Mutating a minibinder against a bacterial cyclic nucleotide-binding domain-containing protein

The target is a cyclic nucleotide-binding domain-containing protein from bacteria.

Target sequence: MSLNEEVELLRSIPLFANIEPSKLKLLAFTSERLTFQEGQNVCQQGDIGDAAYLVVDGTADVVIEGPDGGKLTVAQIARNAFVGEIAILCEVPRTATITATSRLDTLRISKDLFFRLVNEFPTMAVEIMRELARRQDATNQQLTEANRRLRELENSAA

Starting binder sequence: MSRKEKAKIAAEALRKALEPIMPPEDAEIMLRLFRERFEKGFISEERAKEIIKEFREELKEIVEERKKR

Structure prediction before any mutation:
């Protein structure tokens, strides 16, 4: 895959969509290319995260293990998915296990690399903050809708 | 030739492509990161040549666009 193709994938991710193409080239060429085989974990719930991943090709499941040991696939991800950024930004444990369901090609962006780029290019930091604010607003809207649906179910059960 | 010496040569080739197309401080940041990652083996010799080639093509496009103006 060419560098320009990797840049176009990065631009497709909302977090990176407003970042200057030359800085996206820098991010792409300093990232590590990693391939996972079917069944391999990209990351595991509960682990300390030190990287985020961009899916270049292939598929994976996002799996959460509940308190009773039950596993639930909560999402499927494919090309253009960007995962794991919360763990490196917020320094929290991985909230899910990501398991490859095919051969999975990724760009790994380490925590150290991410913050070096943000520190060296303050305009990149501003664009990332703007996108995180947009995500917060979208999450608030989803929470509001989920609460509305719960109230409807409670009223129907009554 | 040592990996470090190869990294210096590759970085200088990349510098020539970057200097005409971006501010000097941005170019220095990119060159520093490129050299470090090459020395540590995260960027292969083949990938380094590809990176240099792609920035050279970007420079060529910018030069051609300036001639049209």
């Amino acid at each position: 895959m060419s560098l320009n193709e990797e840049v176009e994938l990065l631009r497709s991710i909302p977090l990176f969509a407003n970042i200057e193409p030359s800085k996206l080239k820098l991010l792409a060429f300093t990232s590590e290319r990693l391939t996972f085989q079917e069944g391999q974990n990209v990351c595991q719930q509960g682990d300390i995260g030190d990287a985020a991943y961009l899916v270049v090709d292939g598929t994976a499941d996002v799996v959460i293990e509940g308190p009773d040991g039950g596993k639930l696939t909560v999402a499927q991800i494919a090309r253009n998915a960007f995962v794991g950024e919360i763990a490196i930004l917020c320094e929290v444990p991985r909230t899910a296990t990501i398991t490859a369901t095919s051969r999975l090609d990724t760009l790994r962006i380490s925590k150290d690399l991410f913050f070096r780029l943000v520190n060296e290019f303050p305009t990149m930091a501003v664009e990332i903050m703007r996108e995180l604010a947009r995500r917060q607003d979208a999450t608030n809207q989803q929470l509001t809708e989920a609460n509305r649906r719960l109230r409807e179910l409670e009223n129907s059960a009554a | 030739m040592s990996r470090k010496e190869k990294a210096k040569i590759a970085a200088e080739a990349l510098r020539k492509a970057l200097e005409p197309i971006m501010p000097p401080e941005d170019a220095e940041i990119m060159l520093r990161l490129f050299r470090e990652r090459f020395e540590k083996g995260f960027i292969s010799e083949e990938r380094a040549k590809e990176i240099i080639k792609e920035f050279r093509e970007e420079l060529k496009e910018i030069v051609e666009e300036r001639k049209k103006r």

All structures and effects described here come from a prediction model, not from measurement, and real binding may differ.

1. Problem: The starting binder is our first template, and the model cannot place it reliably on the target. What does Glu36→Asp, in the binder's second helix, do? Solution: The mutation is predicted to be neutral. It shortens the side chain and keeps the negative charge, and the placement stays uncertain. The template changes only when a candidate scores above it.

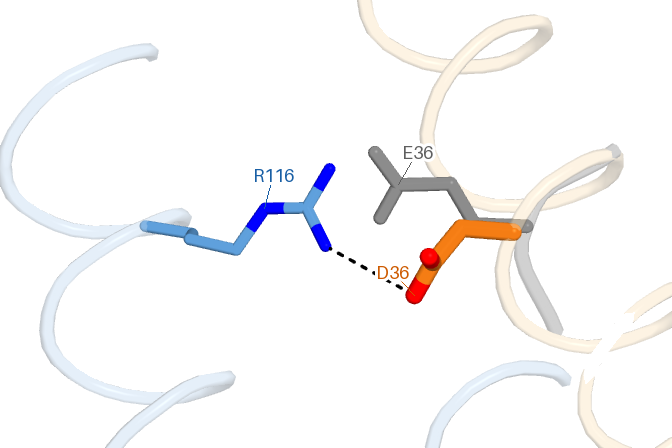
Glu36→Asp beside target Arg116, with the old side chain in gray, the new one in orange and the target residue in blue. Dashes in these pictures mark polar contacts in a single prediction; the text follows the consensus of the predictions, so the two can differ.

2. Problem: What about Glu36→Trp + Arg47→Tyr, which turns charged residues with no established partners into aromatics in the second and third helices? Solution: This candidate scores below the template. It has no dependable pose either, so contacts cannot explain the drop.

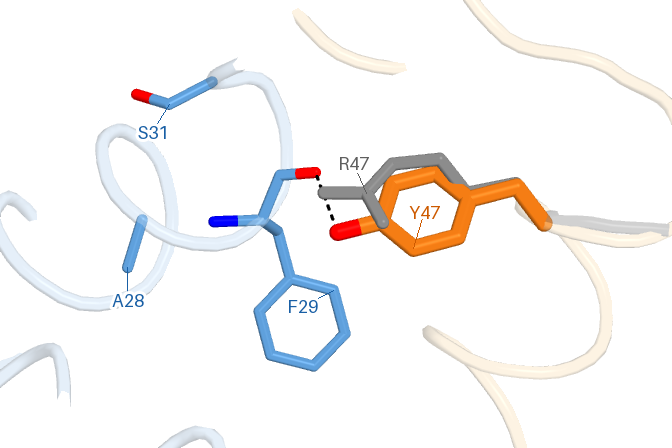
Arg47→Tyr with target Ala28, Phe29 and Ser31, the old binder superimposed on the new pose.

3. Problem: Arg37→Ser + Glu58→Asp shortens a side chain in each of those helices, both with unknown contacts. How does it fare? Solution: It comes out about level with the template. Despite losing a positive charge, the binder is no easier to place.

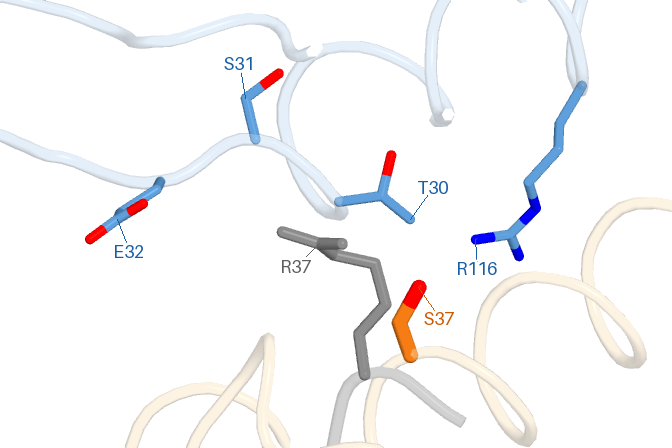
Arg37→Ser with target Thr30, Ser31, Glu32 and Arg116.

4. Problem: What follows from Arg56→Pro, at a third-helix position with no known partner? Solution: The candidate is predicted to bind worse, and its pose remains unresolved. Proline lacks the backbone hydrogen-bond donor that a helix relies on, so the cost may lie in the binder's own fold.

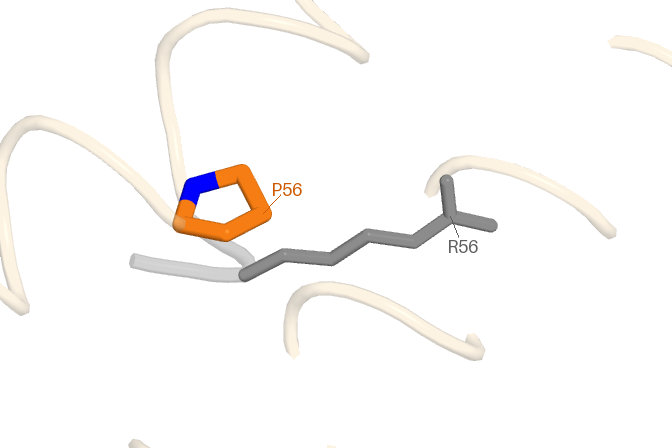
Arg56→Pro, with no target residue near enough to draw.

5. Problem: Glu58→Lys reverses a charge in the third helix, where the glutamate's contacts are undefined. Does the sign matter? Solution: The reversal is predicted to be deleterious. Aspartate was tolerated here in candidate 3, which hints at a preference for negative charge, though there is no trustworthy pose to show why.

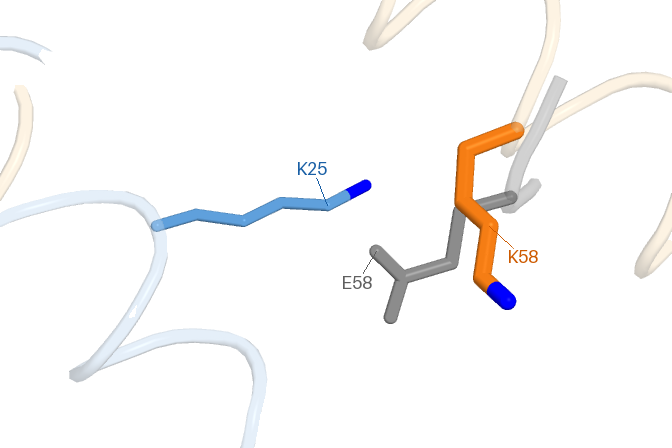
Glu58→Lys with target Lys25.

6. Problem: How does Arg37→Thr + Ile51→Trp compare, shrinking a second-helix residue and enlarging a third-helix one, neither with assigned contacts? Solution: It comes out behind in the prediction. Tryptophan may be too bulky, but with paired mutations and an unsettled pose, neither can be singled out.

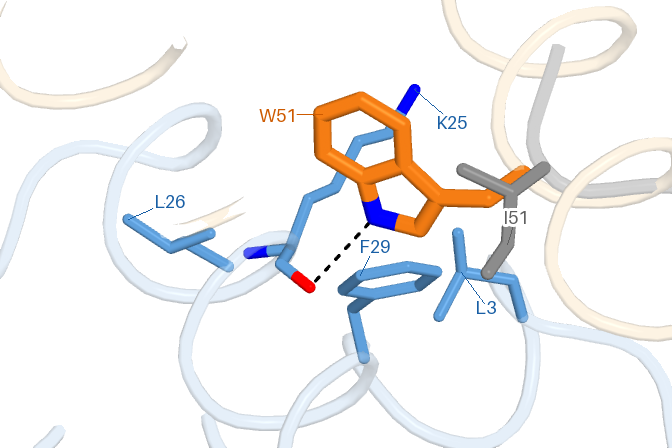
Ile51→Trp with target Leu3, Lys25, Leu26 and Phe29.

7. Problem: Ile29→Leu + Glu54→Lys pairs a conservative swap in the second helix with a charge reversal in the third, again without known partners. What is the effect? Solution: The pair scores below the template. The reversal is the larger chemical change, but it is not tested alone, and the binder still lacks a clear position.

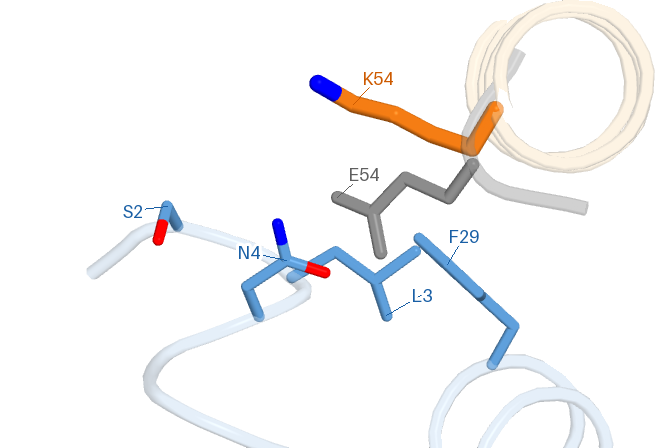
Glu54→Lys with target Ser2, Leu3, Asn4 and Phe29.

8. Problem: What happens with Phe34→Met + Arg47→Val, which removes a ring from the second helix and a charge from the third, both of uncertain role? Solution: Predicted binding is worse. No reliable interface emerges to show which loss matters.

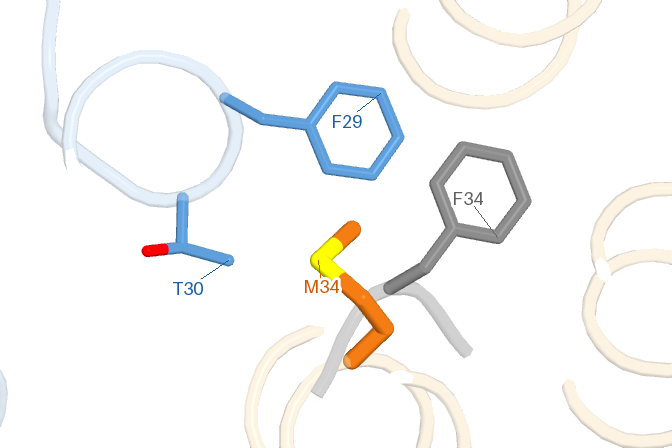
Phe34→Met with target Phe29 and Thr30.

9. Problem: Phe55→Met replaces a third-helix ring, its contacts undetermined, with a flexible chain. How does the model respond? Solution: The candidate scores about the same as the template. Methionine may preserve enough hydrophobic character, although the pose is too uncertain to tell.

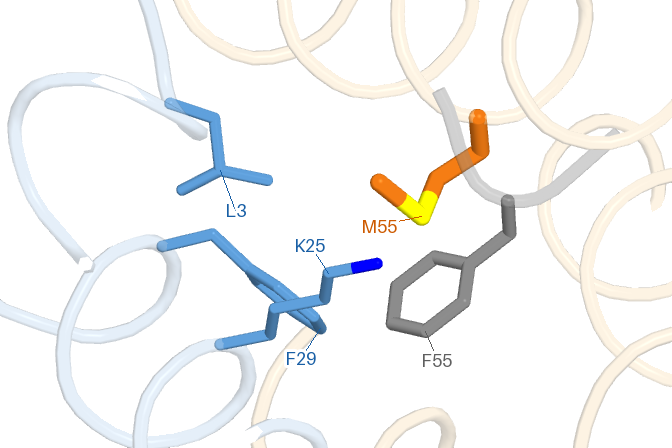
Phe55→Met with target Leu3, Lys25 and Phe29.

10. Problem: What does Asp26→Pro do early in the second helix, where the aspartate has no established partner? Solution: It is predicted to be deleterious. Either the lost charge or the constrained backbone could be responsible, and the unresolved pose cannot distinguish them.

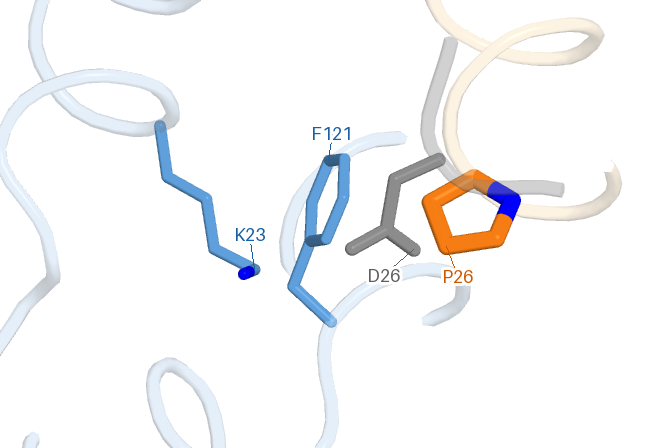
Asp26→Pro with target Lys23 and Phe121.

11. Problem: Arg47→Met + Ile51→Val changes residues one turn apart in the third helix, neither with defined contacts. Where does this candidate land? Solution: It falls behind the template in the prediction. With a charge removed and a hydrophobic side chain trimmed, it still finds no convincing placement.

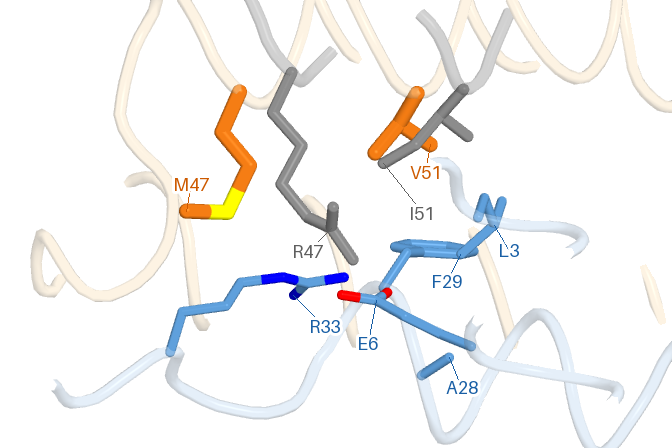
Arg47→Met + Ile51→Val with target Leu3, Glu6, Ala28, Phe29 and Arg33.

12. Problem: What does Ile51→Val do alone, at that same position of unknown contacts? Solution: The candidate is predicted to bind better and becomes the template. The model now settles on a pose, with binder Val51 resting against target Phe29. A side chain one carbon smaller may let the helix fit around that ring. Candidate 11 differs only by Arg47→Met, so losing that arginine is costly when Val51 is present.

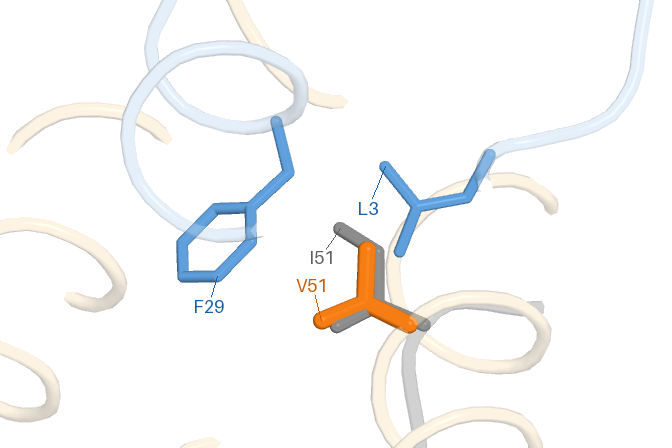
Ile51→Val with target Leu3 and Phe29.

13. Problem: In the new template, binder Arg56 makes no consistent contact with the target. What comes of Arg56→Gln? Solution: The prediction is essentially unchanged. Glutamine does not engage the target either. Its compatibility with helices fits the idea that proline's penalty here came from the backbone.

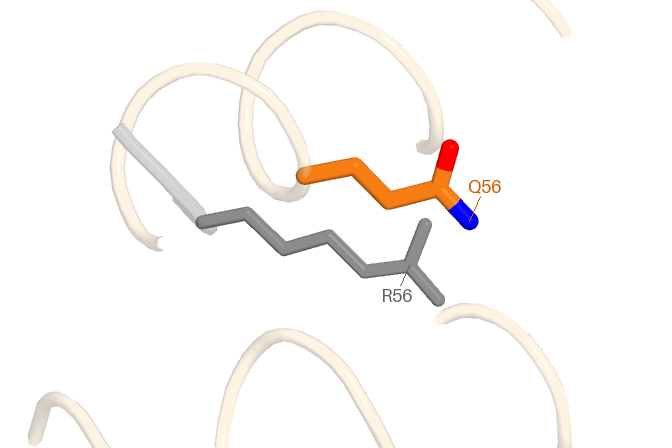
Arg56→Gln, with no target residue within drawing range.

14. Problem: Binder Leu33, in the second helix, lies against target Leu26 and Arg116, while Glu50, in the third, only grazes target Met1, Ser2 and Leu3. What does Leu33→Ile + Glu50→Gln do? Solution: It scores above the template, and both mutations are carried forward. Ile33 touches target Thr30 and Arg116, Gln50 hydrogen-bonds to the backbone of target Met1, and binder Leu14 now reaches target Phe29. Isoleucine's branching may suit this surface, and glutamine can donate a hydrogen bond where glutamate cannot, but their contributions are not separated.

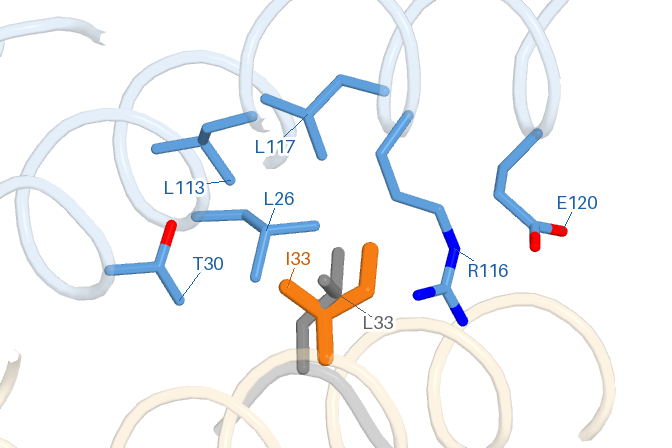
Leu33→Ile with target Leu26, Thr30, Leu113, Arg116, Leu117 and Glu120.

15. Problem: Binder Ile43, in the loop before the third helix, sits against target Thr30. How does Ile43→Phe fare? Solution: It comes out behind in the prediction. Phe43 still meets Thr30, but contacts shift elsewhere. Binder Met30 gains target Phe29 as binder Leu14 loses it, binder Ile33 picks up target Leu26, and binder Glu54 hydrogen-bonds to the backbone of target Asn4. The larger ring may nudge the binder into a less favorable position despite these added contacts.

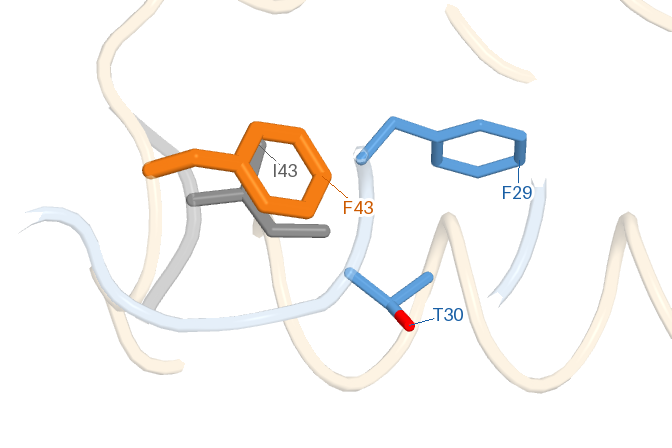
Ile43→Phe with target Phe29 and Thr30.

16. Problem: From the second helix, binder Arg37 hydrogen-bonds to the backbone of target Thr30 and leans on both that residue and target Leu113. What is the effect of Arg37→Leu? Solution: The candidate scores far below the template. Leu37 still touches Thr30 but loses the hydrogen bond and Leu113. Binder Leu14, Ile33 and Phe42 also part from target Phe29, Thr30 and Glu32, respectively. Arginine's reach and polar tip probably anchor this pose. Serine may have been tolerated in candidate 3 because that template had no settled pose to lose.

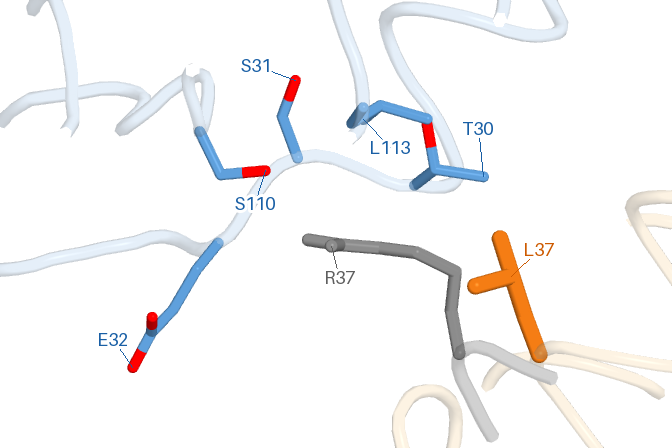
Arg37→Leu with target Thr30, Ser31, Glu32, Ser110 and Leu113.

17. Problem: Binder Glu61, in the third helix, has no lasting contact with the target. Does Glu61→Lys make a difference? Solution: The mutation is predicted to be beneficial and joins the template. Lys61 has no regular partner on the target either, so contacts do not explain the gain. A change in overall charge or helix stability is one possibility.

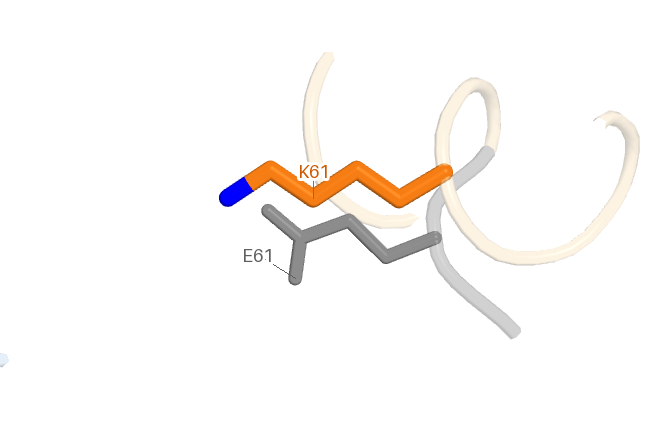
Glu61→Lys, with no target residue close enough to show.

18. Problem: Binder Pro20, in the first helix, has no stable target contact, while Met30, in the second, touches target Ser22 and Leu26. What does Pro20→Ala + Met30→Ser do? Solution: It comes out far ahead in the prediction and becomes the template. Ser30 keeps only the Leu26 contact, and binder Leu18 now meets target Phe29. Binder Arg37 also regains the packing against target Thr30 seen in an earlier template. Alanine may steady the first helix and the small serine may allow a closer approach, but neither is tested alone.

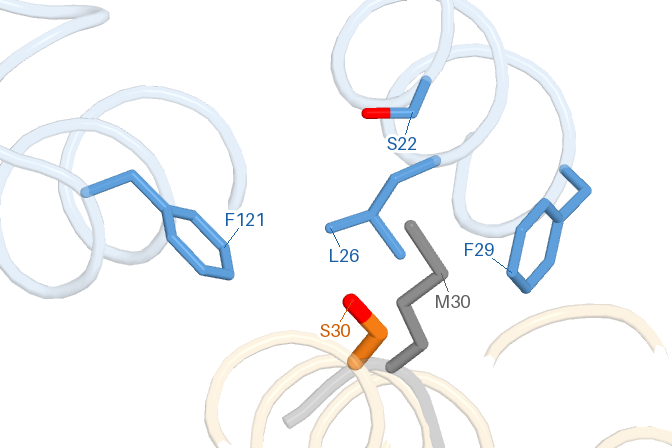
Met30→Ser with target Ser22, Leu26, Phe29 and Phe121.

Candidate 18 is the best design overall. It carries Pro20→Ala + Met30→Ser + Leu33→Ile + Glu50→Gln + Ile51→Val + Glu61→Lys, has a confidently modelled interface and is predicted to bind far better than the starting binder.

Final binder sequence: MSRKEKAKIAAEALRKALEAIMPPEDAEISLRIFRERFEKGFISEERAKQVIKEFREELKKIVEERKKR

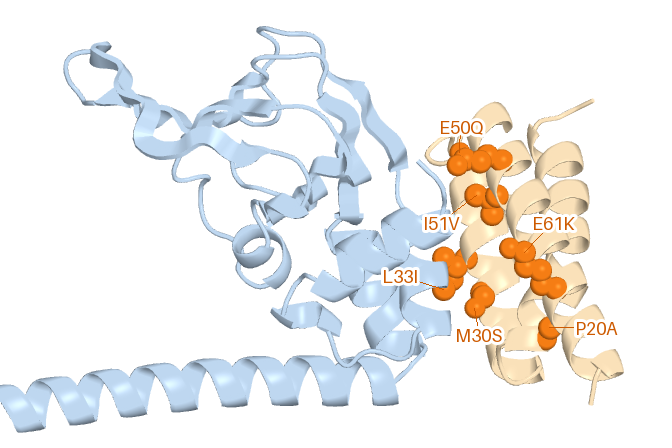
The final complex, with the target in pale blue, the binder in pale orange and side chains that differ from the start as orange spheres.

What does this target want from a binder? The predictions favor a hydrophobic cradle around target Phe29, built from binder Leu18, Phe34, Val51 and Phe55, with valine preferred to isoleucine at position 51. Next to it, binder Ile33, Arg37 and Ile43 gather around target Thr30. The long, hydrogen-bonding arginine at position 37 has especially strong support. So does binder Arg47, which in the final model forms a salt bridge with target Glu6 and a hydrogen bond to the backbone of target Ala28, despite lying close to the like charge of target Arg33.

Around this center, the favored design matches the target's positive charges with acidic side chains: binder Asp26, Glu36 and Glu58 pair with target Lys23, Arg116 and Lys25, respectively. The binder's polar Gln50 and Glu54 hydrogen-bond to the backbone at the start of the target chain. A small serine at binder position 30 with alanine at 20 is favored as a pair, as is Ile33 with Gln50, while Lys61 helps without an evident contact.

The predictions argue against replacing binder Arg37 or Arg47 with hydrophobic residues, reversing the charge at position 58, placing phenylalanine at 43, or introducing proline at 26 or 56. Tryptophan at 36 or 51, lysine at 54 and methionine at 34 also deserve caution, although each appears only alongside another mutation.